The target, 5-formyltetrahydrofolate cyclo-ligase from Alphaproteobacteria: MRTRRRSCDPGVGVRLAGHVLSAGLIAPGAVIGGFWPLTDEIDVRPLLLALVGRGHRVGLPATPPRGAGLSFRRWQPGATLTPGRFGTVEPVGPAIVPTLLLVPLLAFDRWGHRLGYGGGYYDRTLAALPAFTIGCGFALQEVDRVPTETHDHRLNAVATEMAAFVVE

The starting design, an 80-residue minibinder: MKRKMTEEDKRDLRLYLSLMFRYAPDSQAKKQMEVVKQKFKGGNFEDLRKVVEEFLETLSEEEKERRKEDIEKFLEYRNQ

Here is the predicted structure of the unmutated complex.
Amino acid sequence: MRTRRRSCDPGVGVRLAGHVLSAGLIAPGAVIGGFWPLTDEIDVRPLLLALVGRGHRVGLPATPPRGAGLSFRRWQPGATLTPGRFGTVEPVGPAIVPTLLLVPLLAFDRWGHRLGYGGGYYDRTLAALPAFTIGCGFALQEVDRVPTETHDHRLNAVATEMAAFVVE
Amino acid sequence: MKRKMTEEDKRDLRLYLSLMFRYAPDSQAKKQMEVVKQKFKGGNFEDLRKVVEEFLETLSEEEKERRKEDIEKFLEYRNQ
């Protein structure tokens, strides 16, 4: 019998992928900076697979130096991933420069504010890299209002297992 | 006393606790507290306290000590 976990339920990730693709959020030719989900994060791997299958280059973040933004290395299905810190993985492919980022989050609101994990990596990445951002999480991670600070980057879109939409 | 938390509420709280305490640095405790207040303010204190206490037992002693102040603030908030 399969263990029922939100992060391990392939149906949740497949639904998120379907919503993203149906909403037209992936521009033709986009270079995708994804993430490898932690145990309790929504599983974006079905979306990563679908995007590779549609001809997009897909990358995963490499562990950055402290204080730096993320850099991305190309990933292909079946590629070797080296274990990283706290359950993360290290990609081994060549460097790529994303035009679209899938962004993990702790919480989000309807205005596209997000509460990240606190390292500042995505905000630093976006300060140097103009990219379309899709926050990816479970629907339950929506809150009425995320506390914000000056210069926090708003998401362009949000995707959950229930819906995907552009933030207005 | 607020209403009894559903099993779905308890499951959702466990997910939030895992994301906050296993993966996020302690520098975000105030923002994390605000998020929890928004999501779980309707649940009764005893159910919420029990879920938090059960989750904390899944952490290593090093994890508990690192986040001790956040844990205490979390429990204080729920007493109000």
């Amino acid at each position: 019998m399969r263990t029922r976990r939100r992060s391990c339920d392939p149906g949740v990730g497949v639904r998120l992928a379907g919503h993203v693709l149906s909403a037209g959020l992936i521009a033709p030719g986009a270079v995708i900076g994804g993430f490898w989900p932690l145990t309790d994060e929504i599983d974006v791997r079905p979306l990563l697979l679908a995007l590779v299958g549609r001809g997009h280059r897909v990358g995963l973040p490499a562990t950055p130096p402290r204080g730096a933004g993320l850099s991305f290395r190309r990933w292909q299905p079946g590629a070797t991933l080296t274990p990283g810190r706290f359950g993360t993985v290290e990609p081994v492919g060549p460097a790529i420069v994303p035009t679209l980022l899938l962004v993990p989050l702790l919480a989000f609101d309807r205005w596209g504010h997000r509460l990240g994990y606190g390292g500042g990596y995505y905000d630093r990445t976006l300060a140097a890299l103009p990219a379309f951002t899709i926050g990816c999480g479970f629907a339950l991670q929506e809150v009425d209002r995320v506390p914000t600070e000056t210069h926090d980057h708003r998401l362009n879109a949000v995707a959950t297992e229930m819906a995907a939409f552009v933030v207005e | 006393m607020k209403r009894k938390m559903t099993e779905e509420d308890k499951r959702d709280l466990r997910l939030y606790l895992s994301l906050m305490f296993r993966y996020a640095p302690d520098s975000q405790a105030k923002k994390q507290m605000e998020v929890v207040k928004q999501k779980f303010k309707g649940g009764n204190f005893e159910d919420l306290r029990k879920v938090v206490e059960e989750f904390l037992e899944t952490l290593s002693e090093e994890e508990k000590e690192r986040r001790k102040e956040d844990i205490e603030k979390f429990l204080e908030y729920r007493n109000q």

The site combines hydrophobic target residues (L106, L115, Y117, F138, L140, V143) with charged ones (R6, D40, E149) and accessible backbone. The binder covers it with helix 1, helix 2 and the loop between them. All structures and binding outcomes here are computed, not measured. Each mutant is made from, and compared with, the best design so far, called the parent. Changes are always in the binder.

## Mutant 1

Problem: What do R11P in helix 1 and Q32R in helix 2 do to binding?

Solution: They are predicted to weaken it greatly. In the parent, R11 lies against target R6 despite their like charges, and Q32 grazes target L106 and L115. The mutant cannot be placed reliably on the target. Proline may disrupt the helix, or arginine may suit the two leucines poorly.

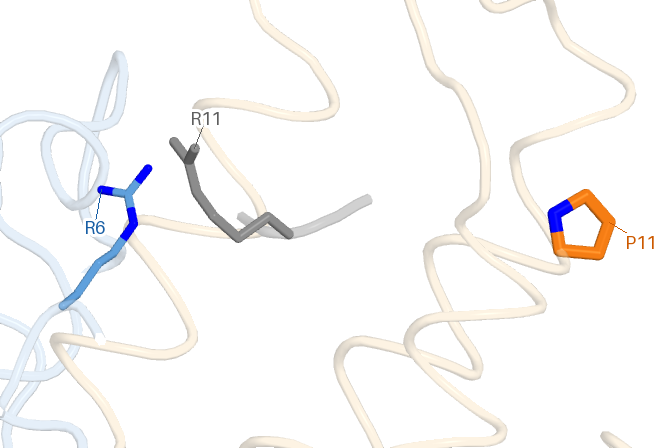
R11P overlaid on the parent's pose near target R6, with the old side chain gray, the new one orange and the target blue. Each close-up shows one of several predicted models, with close polar atoms joined by dashes; the text counts only contacts that most of the models share.

## Mutant 2

Problem: How does a mutant with Y16W, L19Y, P25S and Q28M fare?

Solution: It is predicted to bind worse. The parent's Y16 and Q28 hydrogen-bond to the target backbone at L140 and G116, respectively, while L19 and P25 both touch target Y117. No dependable complex emerges to show the new contacts, though larger rings at 16 and 19 might crowd the interface.

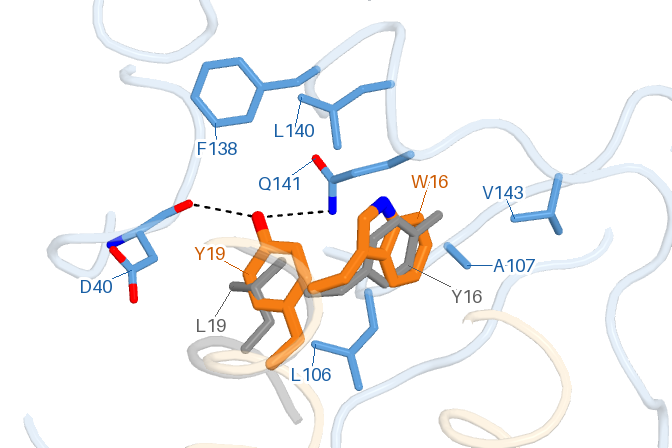
L19Y and Y16W among target D40, L106, F138 and L140.

## Mutant 3

Problem: What follows from Y16F in helix 1 and Q28N in helix 2?

Solution: The pair is expected to help, and this mutant becomes the parent. F16 gives up tyrosine's hydrogen bond but packs against target L140 and now Q141. The shorter N28 loses glutamine's bond to target G116 and has no steady contact. Possibly the surface near position 16 prefers a ring with no hydroxyl to bury, but neither change is tested alone.

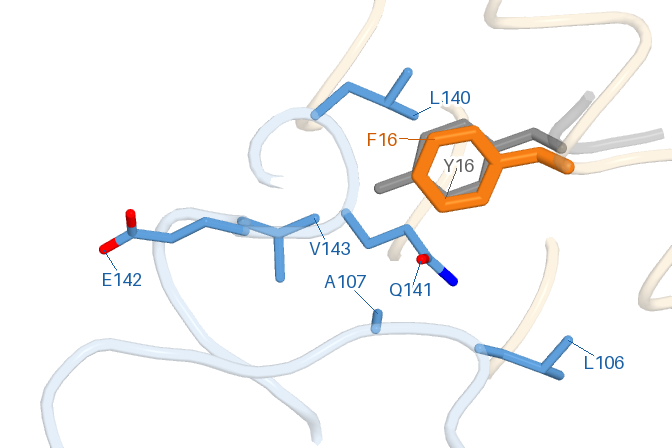
Y16F beside target L140, Q141 and V143.

## Mutant 4

Problem: Do L15F, F16I, A24G and D26I help or hurt?

Solution: Together they are expected to hurt badly. In the parent, L15 and F16 meet target L140, A24 rests on target Y117, and D26 touches target G118. The mutant's placement is too uncertain to assign contacts. Losing the ring at 16 and loosening the loop with glycine are both plausible causes.

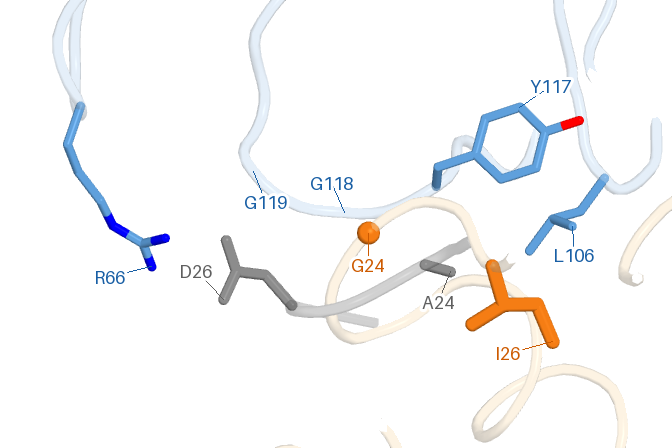
D26I and A24G overlaid on the parent's pose near target Y117 and G118.

## Mutant 5

Problem: What is the effect of E8Q and S18R, both in helix 1?

Solution: The calculation strongly disfavors them. Neutral glutamine cannot keep E8's salt bridge to target R6, and arginine replaces a serine that hydrogen-bonds to target D40. Arginine could in principle pair with that aspartate, but without a trustworthy model of the complex the cause stays open.

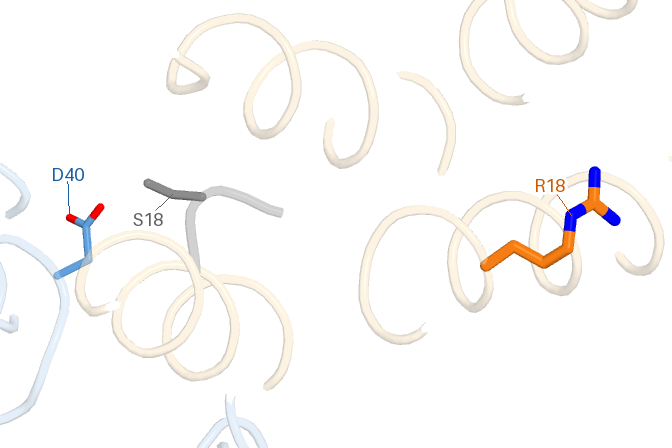
S18R overlaid on the parent's pose beside target D40.

## Mutant 6

Problem: How do L15F in helix 1 and P25S in the loop affect binding?

Solution: Predicted binding is about the same, so the parent stays. F15 keeps leucine's contacts with target F138 and L140 and trades target D40 for R6. P25 touches target F86 in this parent, whereas S25 only brushes target Y117 and G118. Elsewhere N28 gains a backbone hydrogen bond and E8 loses its salt bridge, so gains and losses may cancel.

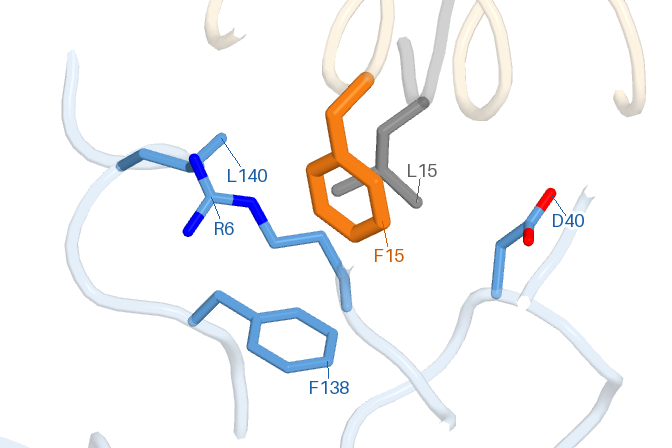
L15F among target R6, D40, F138 and L140.

## Mutant 7

Problem: What happens when L15F and S18R come with N44L and R49K?

Solution: The set is predicted to strengthen binding, and all four changes carry forward. F15 retains leucine's packing against target D40, F138 and L140 and also reaches Q141. R18 turns serine's hydrogen bond with target D40 into a salt bridge. Positions 44, in a loop, and 49, in helix 3, make no lasting contact before or after.

Broader packing and charge pairing are the likeliest explanation. Yet L15F and S18R each appear earlier without a predicted gain, so their value seems to depend on the accompanying changes.

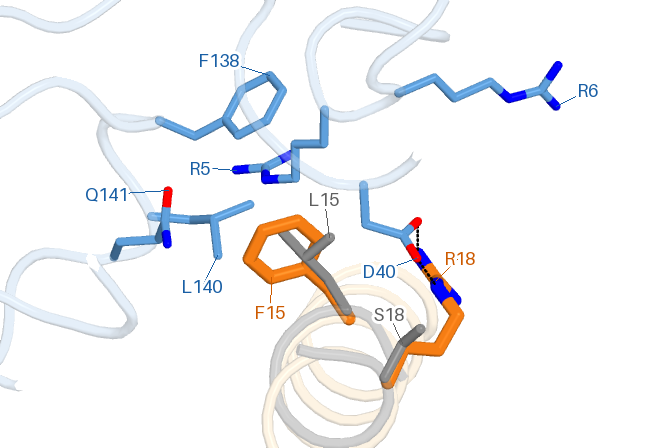
L15F and S18R with target D40, F138, L140 and Q141.

## Mutant 8

Problem: What do P25S in the loop and Q32M in helix 2 do together?

Solution: This mutant is predicted to bind better and is the new parent. P25 has no steady contact in the outgoing parent, while S25 packs against target G118 and forms a backbone-to-backbone hydrogen bond with target Y117. Serine is more flexible than proline and has a backbone NH, either of which might allow this.

M32 loses glutamine's bond to target G116 but stays against target L106 and L115, which probably suit a nonpolar side chain. Binder Y23 also gains a bond to the backbone of target D40. Neither change can take sole credit.

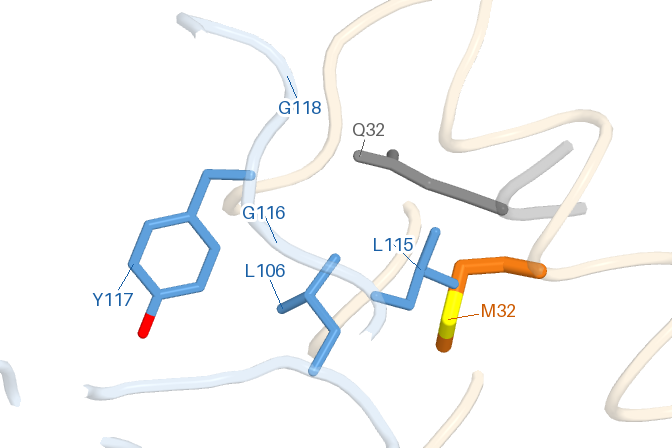
Q32M near target L106, L115 and G116.

## Mutant 9

Problem: How does binding respond to E8Q in helix 1 and F45K in helix 3?

Solution: The calculation finds little difference, and the parent is kept. Neither position holds a contact with the target before or after. E8's salt bridge is already absent in this parent, which may be why its charge is dispensable.

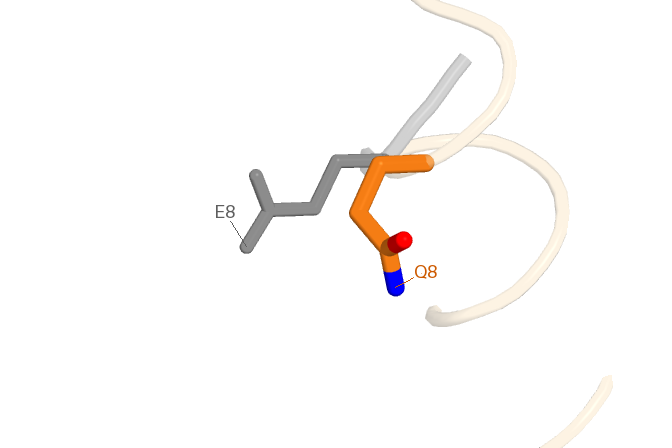
E8Q, with no target residue close enough to draw.

## Mutant 10

Problem: What results from combining E8Q, F16Y, R18S and S25P?

Solution: Binding is predicted to weaken sharply. Y16 regains its bond to target L140 but loses phenylalanine's packing with target Q141 and V143. S18 offers target D40 a hydrogen bond in place of a salt bridge, and P25 touches target Y117 without the backbone bond. Since E8Q appears harmless in mutant 9, the three reversions are the likely cause.

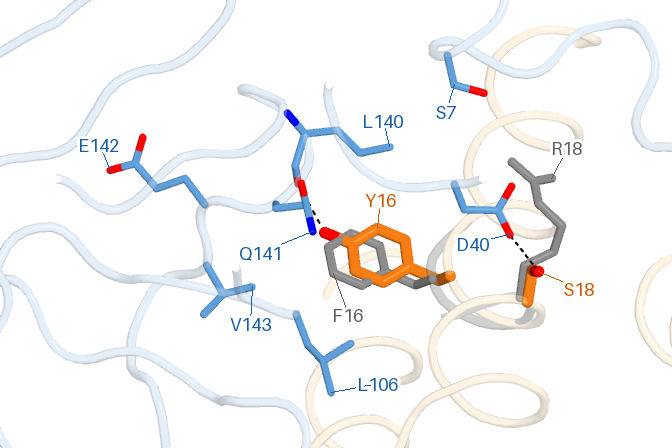
F16Y and R18S with target D40, L140, Q141 and V143.

## Mutant 11

Problem: Where does E8Q with M33I in helix 2 leave the design?

Solution: It is expected to bind about as well, and neither change is kept. Q8 only skims target R6, where E8 has no steady partner. Position 33 stays off the interface as either methionine or isoleucine.

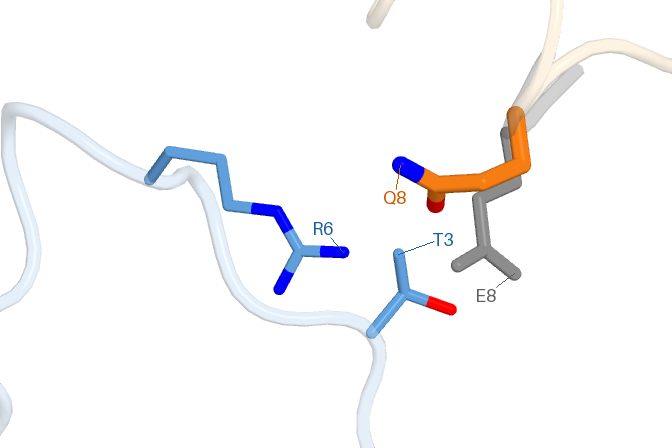
E8Q near target T3 and R6.

## Mutant 12

Problem: What comes of R11E and R22N, both in helix 1?

Solution: The prediction is essentially unchanged, so the parent stands. R11 has no steady contact, and E11 just grazes target T3. N22 loses arginine's salt bridge to target D40 at little apparent cost, perhaps because binder R18 still pairs with that aspartate.

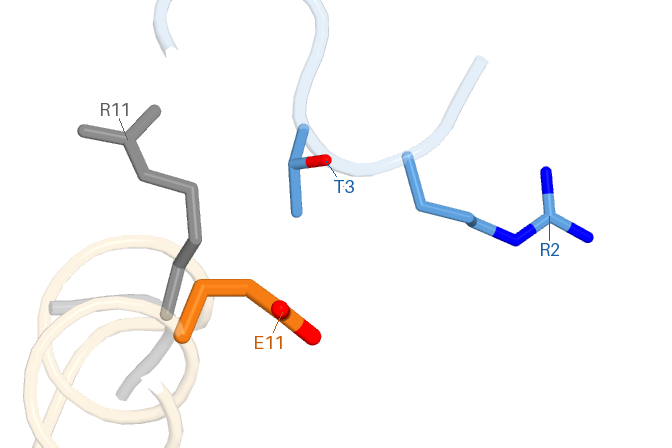
R11E near target R2 and T3.

## Mutant 13

Problem: How do two tyrosines in helix 2, N28Y and K31Y, fare?

Solution: They are neither favored nor disfavored by the calculation, and are not retained. Both rings keep the old packing around target L115 and extend to target T150. However, N28's hydrogen bond to target G116 and K31's salt bridge to target E149 disappear. The added packing may only repay the lost polar contacts.

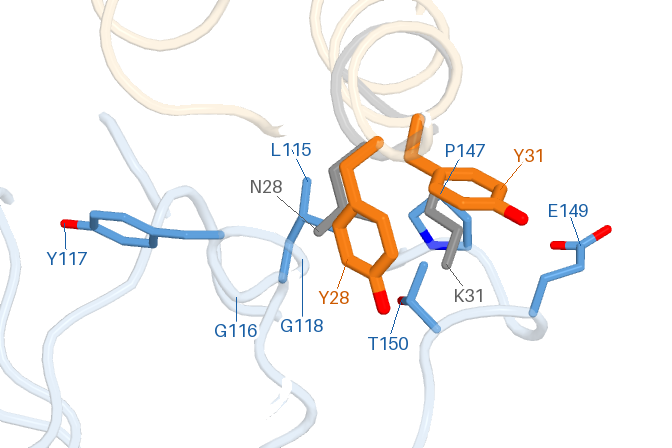
N28Y and K31Y along target L115, G116, E149 and T150.

## Mutant 14

Problem: What is the outcome of F15Q, A24S, N28S and K31R?

Solution: This mutant is predicted to bind far worse. Q15 hydrogen-bonds to the backbone of target D40 but loses the ring's contacts with target F138 and Q141. S24, like alanine, hardly touches the target. S28 trades packing for more backbone bonds, and R31 moves its salt bridge from target E149 to D152. The new polar contacts apparently cannot replace the lost packing.

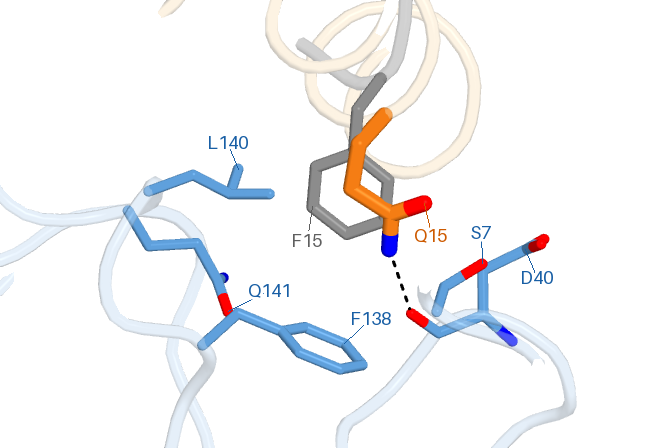
F15Q among target D40, F138, L140 and Q141.

## Mutant 15

Problem: Which way do F16Y, Y23S, N28S and E34L move binding?

Solution: They are expected to hurt. Y16 bonds to target L140 but no longer packs against Q141. The small S23 loses tyrosine's packing around target L38 and Y117 and its hydrogen bonds to target D40. S28 holds only a bond to target G118, and position 34 remains marginal. Binder S25 also loses its backbone bond, suggesting a looser grip around the loop.

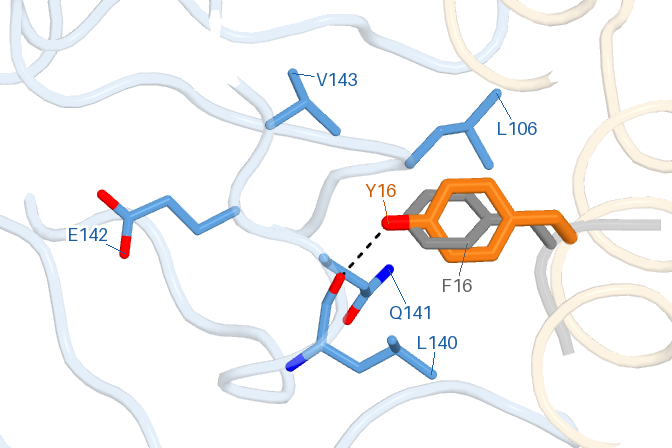
F16Y beside target L140, Q141 and V143.

## Mutant 16

Problem: What do F15E, F16E, N28Q and V35I do as a group?

Solution: They are heavily disfavored by the calculation, which yields no reliable bound arrangement. The parent's two rings cover the surface around target L140, N28 bonds to target G116, and V35 touches target V143. Glutamates are probably costly to bury on that nonpolar patch, and target D40 may repel them. The other two changes could also contribute.

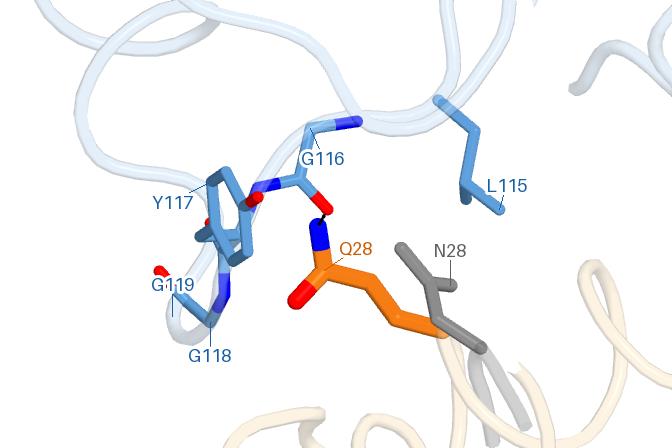
N28Q near target L115, G116, Y117 and G118.

## Mutant 17

Problem: How does the design respond to D12P, F15A, R18P and Y23W, all in helix 1?

Solution: Much weaker binding is predicted, and the binder shifts on the target. P12 still touches target L140, but A15 retains only the contact with target D40. P18 loses arginine's salt bridge, and W23 keeps none of tyrosine's contacts. Two prolines probably distort the helix, compounding the loss of these side chains.

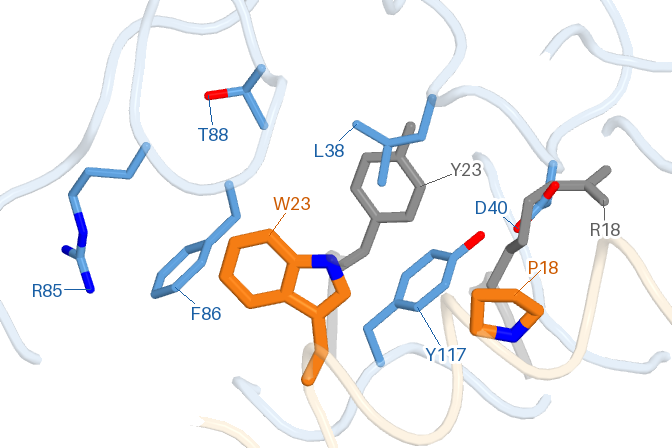
Y23W and R18P near target L38, D40 and Y117, with the parent overlaid on the new pose.

## The final design

The best design is mutant 8, predicted to bind far better than the start and modelled with a confident interface. It carries L15F, Y16F, S18R, P25S, Q28N, Q32M, N44L and R49K.

Its sequence: MKRKMTEEDKRDLRFFLRLMFRYASDSNAKKMMEVVKQKFKGGLFEDLKKVVEEFLETLSEEEKERRKEDIEKFLEYRNQ

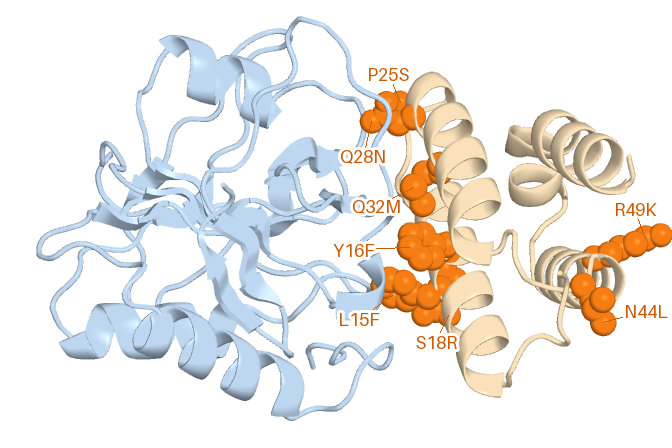
The final complex, with the target pale blue, the binder pale orange and the changed side chains as orange spheres.

## What this target wants

Every mutant combines changes, so preferences at single positions are inferences. In helix 1, the predictions favor phenylalanines at 15 and 16 against target F138, L140, Q141 and V143. They favor arginine at 18 to pair with target D40, and tyrosine at 23 to bond with that aspartate while packing against target L38 and Y117.

In the loop and helix 2, they favor serine at 25, bonded through its backbone to target Y117, together with methionine at 32 against target L106 and L115. Binder N28 and K31 supply polar contacts, though a pair of tyrosines does about as well. Binder L19, V35 and K39 complete the interface, while positions 8, 22, 33 and 45 tolerate the substitutions tried in the final parent.

The predictions disfavor combinations that put proline in helix 1, place small, polar or acidic residues at 15 or 16, or replace the tyrosine at 23. Extra hydrogen bonds are not expected to make up for lost aromatic packing.